# Fitting a nanobody to an Actinoplanes DUF4375 protein

A tryptophan sits on a helix near the start of this target, a DUF4375 domain-containing protein from Actinoplanes. The site around it takes in several helices and two glycine-containing loops. All structures and outcomes here were computed, and none was tested at the bench.

Target sequence: MADRDVLRDVWNRACEDEGTGVGDRHLSALLLVDGMVQNGGPNHAADSCEPGQIAAAAAAARYFGMGDLAALIEELPTAASDSGDENAEDRLSAAYHRLMPDGERLDAAFAARYDAAPEDFDPVES

Starting nanobody: DVQLQESGGGLVQAGGSLRLSCAASGSTSRIGYMGWWRQAPGKEREFVARIAGSGNSYLADSVKGRFTISIDSAENTLALQMNRLKPEDTAVYYCFAHALFNYWGQGTQVTVSS

Computed backbone of the complex, before any changes:
């Protein structure tokens, strides 16, 4: 089981879009889109993120073992401002909340993957 | 290392109002969002509301239109304004914050009498 200080350093590095390992890249991609949803809802994520960023976040969700979240992330573009579908925002907001009611699921998925494959992440300075 | 302290709970009659506060201290710069969960005796915890630093919020259907969640950046406190309270709102209300890990307060009791 990884040290909480190590996990914190890896997470903080990912928030700054740093780190070069495949795990670092996935964590950064997922945190970007999750952050957009938390900060402005599915509409904000859909309007602010490029299609490649959405795809990368979905792939990251799968990497962390959250296939249901990945599928939901792939639906985010339907909440774009130019889609004209007001129901998409409410529907996707409710669905996202159901899968991610707080940070506990993401935190646990990250920690489990780190424990299973620490080589996927750049070393942390002690 | 985030410490959370709730306040503002108490006894109120149905139809009344209460305002809960949650003061965050410690390493608060990485907090992504904060919110409230509640737990009534013998029931599972129930999500109430959350708010991001941007001001974007999400409220449970059961409290939409009655509760308002806000952050006071000048006082670094989370607030939950609860209006038109019902007996089913009776619960211990827990503040939470998500940074790397979820941090939780100790809870504050809200009792709504009929």
């Amino acid at each position: 089981m990884a040290d909480r200080d190590v996990l914190r350093d890896v997470w903080n590095r990912a928030c700054e879009d740093e780190g070069t390992g495949v795990g670092d890249r996935h964590l950064s991609a997922l945190l970007l889109v999750d952050g957009m949803v938390q900060n402005g809802g599915p509409n904000h994520a859909a309007d602010s993120c490029e299609p490649g960023q959405i795809a990368a976040a979905a792939a990251a969700a799968r990497y962390f073992g959250m296939g249901d979240l990945a599928a939901l992330i792939e639906e985010l573009p339907t909440a774009a401002s130019d889609s004209g579908d007001e129901n998409a925002e409410d529907r996707l907001s409710a669905a996202y909340h159901r899968l991610m009611p707080d940070g506990e699921r993401l935190d646990a998925a990250f920690a489990a993957r780190y424990d299973a494959a620490p080589e996927d992440f750049d070393p942390v300075e002690s | 290392d985030v410490q959370l302290q709730e306040s503002g709970g108490g006894l109120v009659q149905a139809g009344g109002s209460l305002r809960l506060s949650c003061a965050a201290s410690g390493s608060t710069s990485r907090i992504g969002y904060m919110g409230w969960w509640r737990q009534a005796p013998g029931k599972e915890r129930e999500f109430v509301a959350r708010i991001a630093g941007s001001g974007n919020s999400y409220l449970a259907d059961s409290v939409k239109g009655r509760f308002t969640i806000s952050i006071d950046s000048a006082e670094n406190t989370l607030a939950l304004q609860m209006n038109r309270l019902k007996p089913e709102d009776t619960a211990v209300y827990y503040c939470f914050a998500h940074a790397l890990f979820n941090y939780w307060g100790q809870g504050t009791q809200v009792t709504v009498s009929s």

Residues are numbered sequentially along each chain, without an antibody scheme. Each round mutated the incumbent, the best design so far.

## Across the three binding loops

Round one, Tyr33Arg, lowered the predicted affinity. The binder's Tyr33, in CDR1, had rested against target Gln38 and Asp102 and hydrogen-bonded to the backbone of Asp102 and Gly103. The arginine variant could not be docked reliably, suggesting that a positive charge near the aspartate was no substitute for the ring.

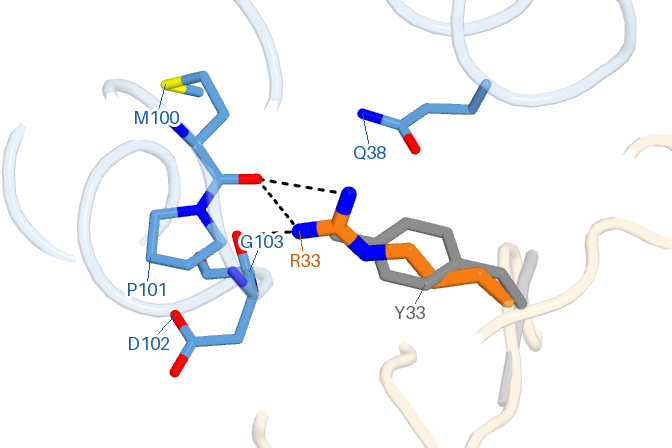
Tyr33Arg near target Gln38, Asp102 and Gly103, with the old side chain gray, the new one orange and target residues blue. Only one of the repeated predictions is pictured each time, with dashes for its possible hydrogen bonds; the text goes by what most predictions agree on, which may be fewer bonds.

Ala52Phe brought a predicted loss in affinity relative to the incumbent. The small CDR2 alanine had tucked against target Asn39. With phenylalanine, the complex became uncertain, perhaps because the ring had too little room.

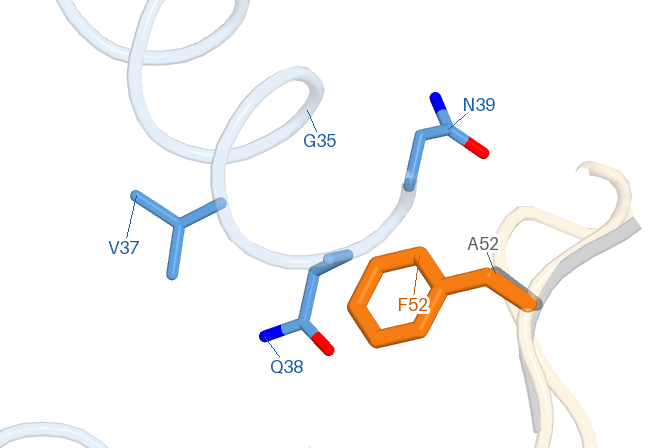
Ala52Phe, laid onto the earlier design's pose, beside target Gln38 and Asn39.

For Tyr58Arg + Phe96Val, the computed verdict was impaired binding. In CDR2, Tyr58 had lain along target Ser93, Ala94 and His97, while Phe96 in CDR3 only grazed Asp102. Removing both rings left no dependable binding arrangement, and the blame could not be divided between them.

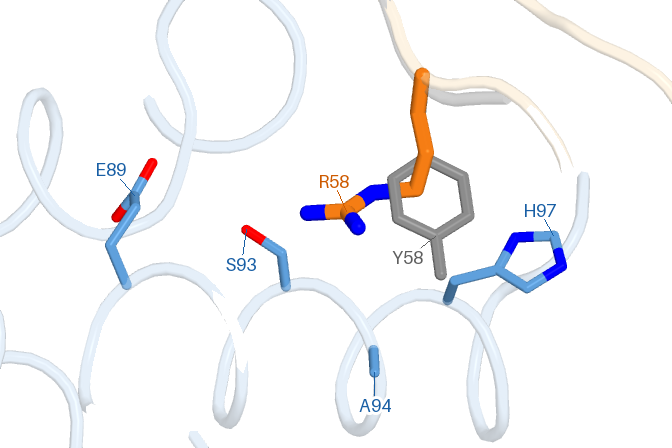
Tyr58Arg, laid onto the earlier design's pose, near target Ser93, Ala94 and His97.

Phe96Asn compromised the modelled affinity and left the nanobody's placement in doubt. The phenylalanine's faint contact with target Asp102 hardly explained this, though the ring may have supported the binder's own structure.

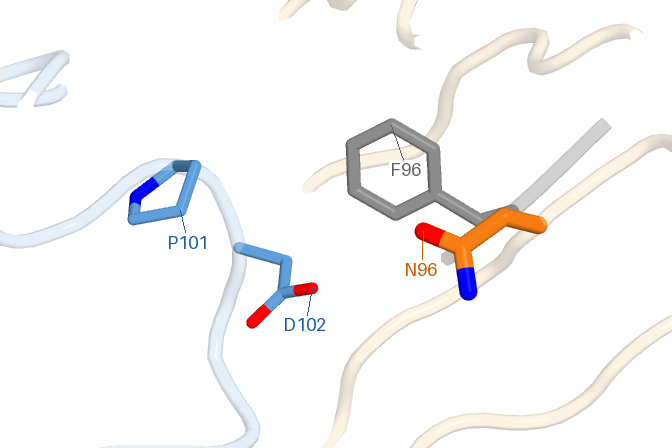
Phe96Asn beside target Pro101 and Asp102.

After Asn102Gly, the predicted affinity was lower, and no convincing complex emerged. This CDR3 asparagine had only brushed target Asp102, Gly103, Glu104 and Asp107. Glycine may have made the loop too flexible, but the contacts offered no clear cause.

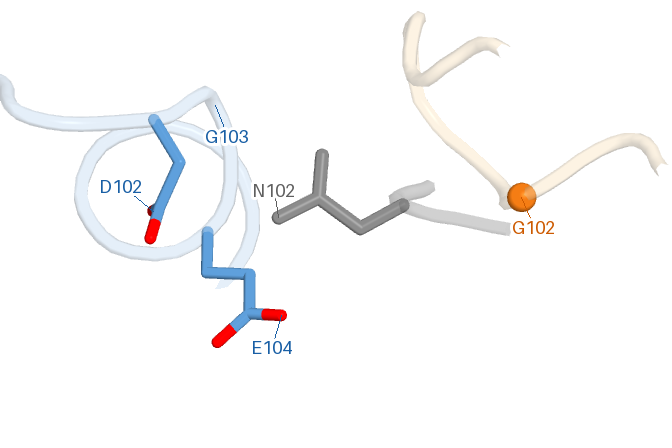
Binder mutation Asn102Gly near target Asp102, Gly103 and Glu104.

## CDR2 and the turn at target Asn39

Asn56Lys showed a computed loss against the incumbent. The binder's Asn56 had hydrogen-bonded to the backbone of target Gln38 and nestled against Asn39 and Gly40. Lysine gave no trustworthy placement, possibly because its long, charged side chain overshot this turn.

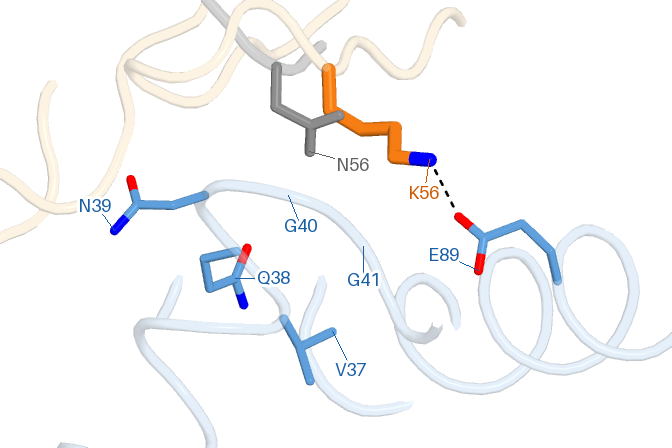
Asn56Lys beside target Gln38, Asn39, Gly40 and Gly41.

With Asn56Ile, the prediction was again impaired binding and an unresolved complex. Isoleucine is nearer asparagine in size, but its branched hydrocarbon side chain could not have replaced the hydrogen bond. The starting design remained the incumbent.

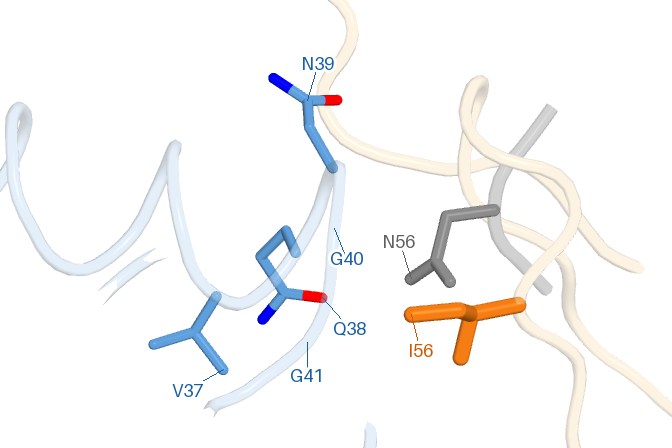
Asn56Ile beside target Gln38, Asn39 and Gly40.

## CDR3 and the patch around target Trp11

Leu100Phe + Phe101Trp greatly boosted the predicted affinity, and the pair was carried forward. The binder's Leu100 had touched target Arg8 and Trp11. Phenylalanine kept those contacts and reached Leu7, Asp107 and Phe110, probably filling a largely hydrophobic patch more completely. Next door, tryptophan retained the contact with target Arg4 and added Asp107, while the binder's framework Trp37 gained a hydrogen bond to target Asp102. This round alone could not say which mutation mattered more.

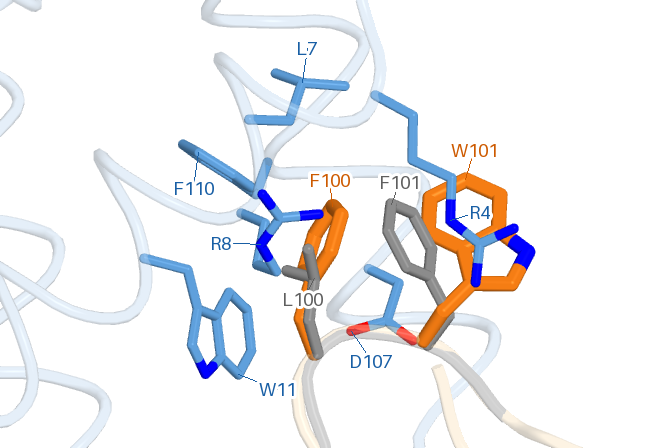
Leu100Phe + Phe101Trp among target Arg4, Leu7, Arg8, Trp11, Asp107 and Phe110.

## CDR2 from target Gln38 to His97

After Ser54Lys, the modelled affinity was far lower. The CDR2 serine had hydrogen-bonded to the backbone of target Asn39, which lysine merely skimmed. Further off, the binder's Trp37 lost its hold on target Pro101 and Asp102, and Tyr58 left Ala94, hinting that the whole nanobody had shifted.

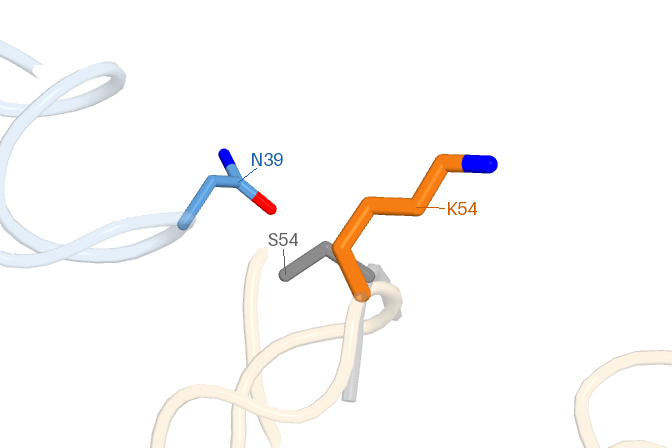
Ser54Lys beside target Asn39.

Asn56Gly produced a large predicted loss. Glycine formed a backbone-to-backbone hydrogen bond with target Asn39, and the binder's Ser54 gained a bond to that residue too. However, the asparagine's contacts were gone, as were hydrogen bonds from binder Trp37 to target Asp102 and from binder Arg50 to the Pro101 backbone. The new bonds apparently could not make up for the missing side chain.

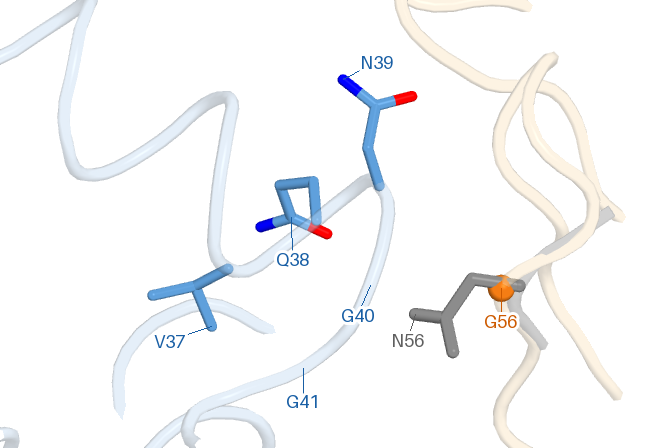
Asn56Gly beside target Gln38, Asn39 and Gly40.

For Asn56His, the computed verdict was improvement, making it the new incumbent. Histidine kept the contacts with target Asn39 and Gly40, extended to Gly41, and hydrogen-bonded to the backbone there instead of at Gln38. Glycines leave their backbone exposed, which plausibly suited a flat, polar ring. The gain came even though the binder's Tyr58 slipped off target Ala94.

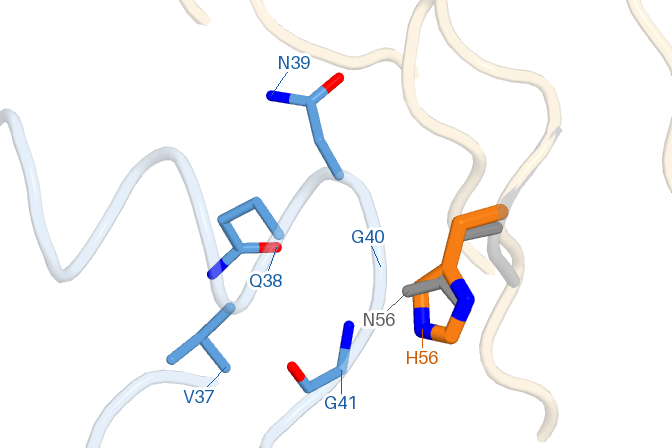
Asn56His beside target Asn39, Gly40 and Gly41.

His56Gln severely compromised the predicted affinity. In place of histidine's fit along target Asn39, Gly40 and Gly41, there was no credible docking at all. Glutamine can also hydrogen-bond, so polarity alone seemed insufficient. Asparagine and histidine both hold a flat polar group close to the main chain, a feature that lysine, isoleucine, glycine and glutamine all lack.

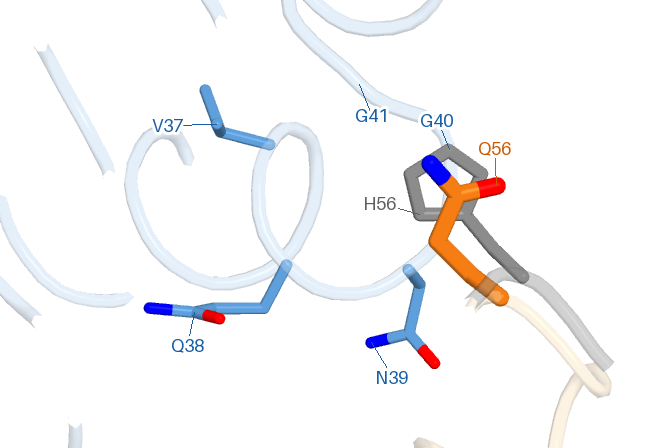
His56Gln beside target Asn39, Gly40 and Gly41.

After Arg50Tyr, the expected affinity was much lower, and the binding arrangement was uncertain. The CDR2 arginine had linked target Gln38, His97 and the backbone of Pro101 through hydrogen bonds. A rigid ring with a lone hydroxyl probably could not bridge those partners.

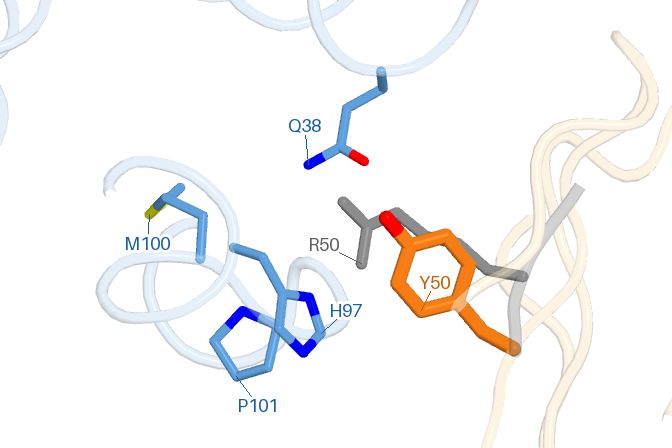
Arg50Tyr among target Gln38, His97 and Pro101.

## CDR3 around target Asp107

Trp101Phe showed roughly the same predicted affinity as the incumbent, which kept its tryptophan. Phenylalanine gave up the side-chain contact with target Asp107, but still met Arg4 and preserved the backbone hydrogen bond to Asp107. Since this reversed half of the earlier double mutation at no clear cost, Leu100Phe had probably supplied most of that gain.

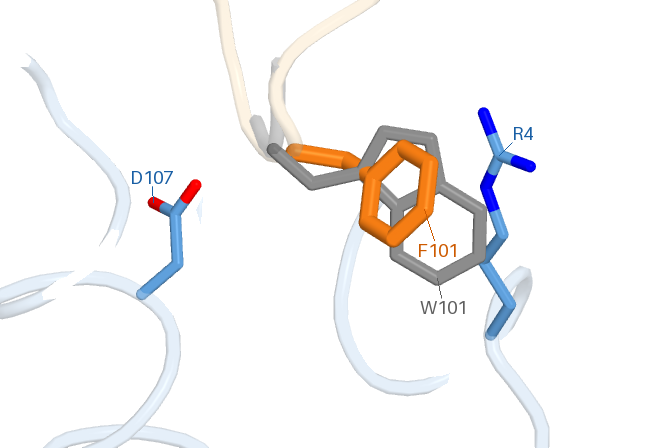
Trp101Phe beside target Arg4 and Asp107.

With His98Arg, the modelled verdict was improvement, and the mutation was kept. The CDR3 histidine had touched target Trp11 and Gly103 and hydrogen-bonded to Asp107. Arginine left Trp11, but formed a salt bridge with Asp107 and a hydrogen bond to the Gly103 backbone. The binder's Asn102 also bonded to the backbone of target Asp102. Pairing a positive charge with this acidic stretch apparently outweighed the contacts that binder Tyr33 and Trp37 lost around target Asp102 and Gly103.

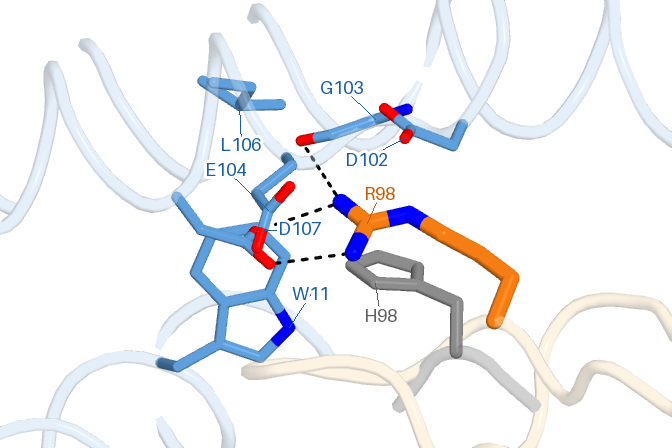
His98Arg near target Trp11, Gly103 and Asp107.

Ser54Ala + Phe100Tyr compromised the predicted affinity. Alanine lacked the hydroxyl that had bonded to the backbone of target Asn39. Tyrosine stayed against target Leu7, Arg8, Trp11 and Phe110 but lost Asp107. The binder's Trp101 also lost its backbone bond to Asp107, although its Asn102 gained a bond to target Glu104. Either mutation, or both, could have caused the decline.

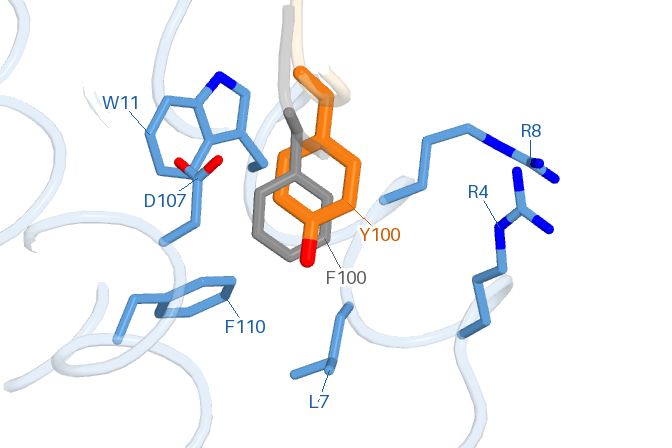
Phe100Tyr among target Leu7, Arg8, Trp11, Asp107 and Phe110.

## The whole interface

The best design carried Asn56His + His98Arg + Leu100Phe + Phe101Trp. Its interface was confidently modelled, and its predicted binding was far better than that of the starting nanobody.

Best design: DVQLQESGGGLVQAGGSLRLSCAASGSTSRIGYMGWWRQAPGKEREFVARIAGSGHSYLADSVKGRFTISIDSAENTLALQMNRLKPEDTAVYYCFARAFWNYWGQGTQVTVSS

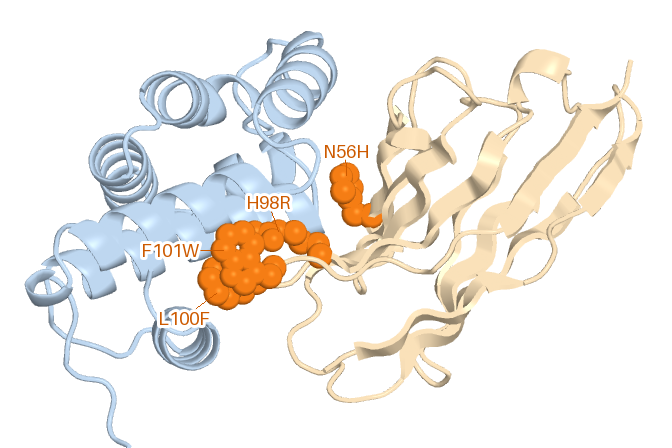
The final complex, with the target pale blue, the binder pale orange and side chains that differ from the start as orange spheres.

In CDR3, the predictions favored phenylalanine at binder position 100, against the patch around target Trp11, and arginine at 98, paired with target Asp107. Either aromatic residue served at 101. Phe96 and Asn102 were worth keeping despite their light initial contacts.

In CDR2, they favored a compact fit to the target's turn from Asn39 to Gly41: alanine at binder position 52, serine at 54 and histidine at 56, with Arg50 bridging target Gln38 and His97. Binder Tyr33 and Tyr58 provided flanking rings, though Tyr58 was never changed alone. The contacts from binder Arg30 to target Glu16, Trp37 to Pro101 and Phe47 to His97 were present in both the starting and best designs, but were never probed by mutation.

The predictions argued against a bulky ring at binder position 52, lysine at 54, and long, aliphatic or absent side chains at 56, as well as arginine at 33 and tyrosine at 50. Added positive charge was favored only at 98, where it formed a modelled salt bridge.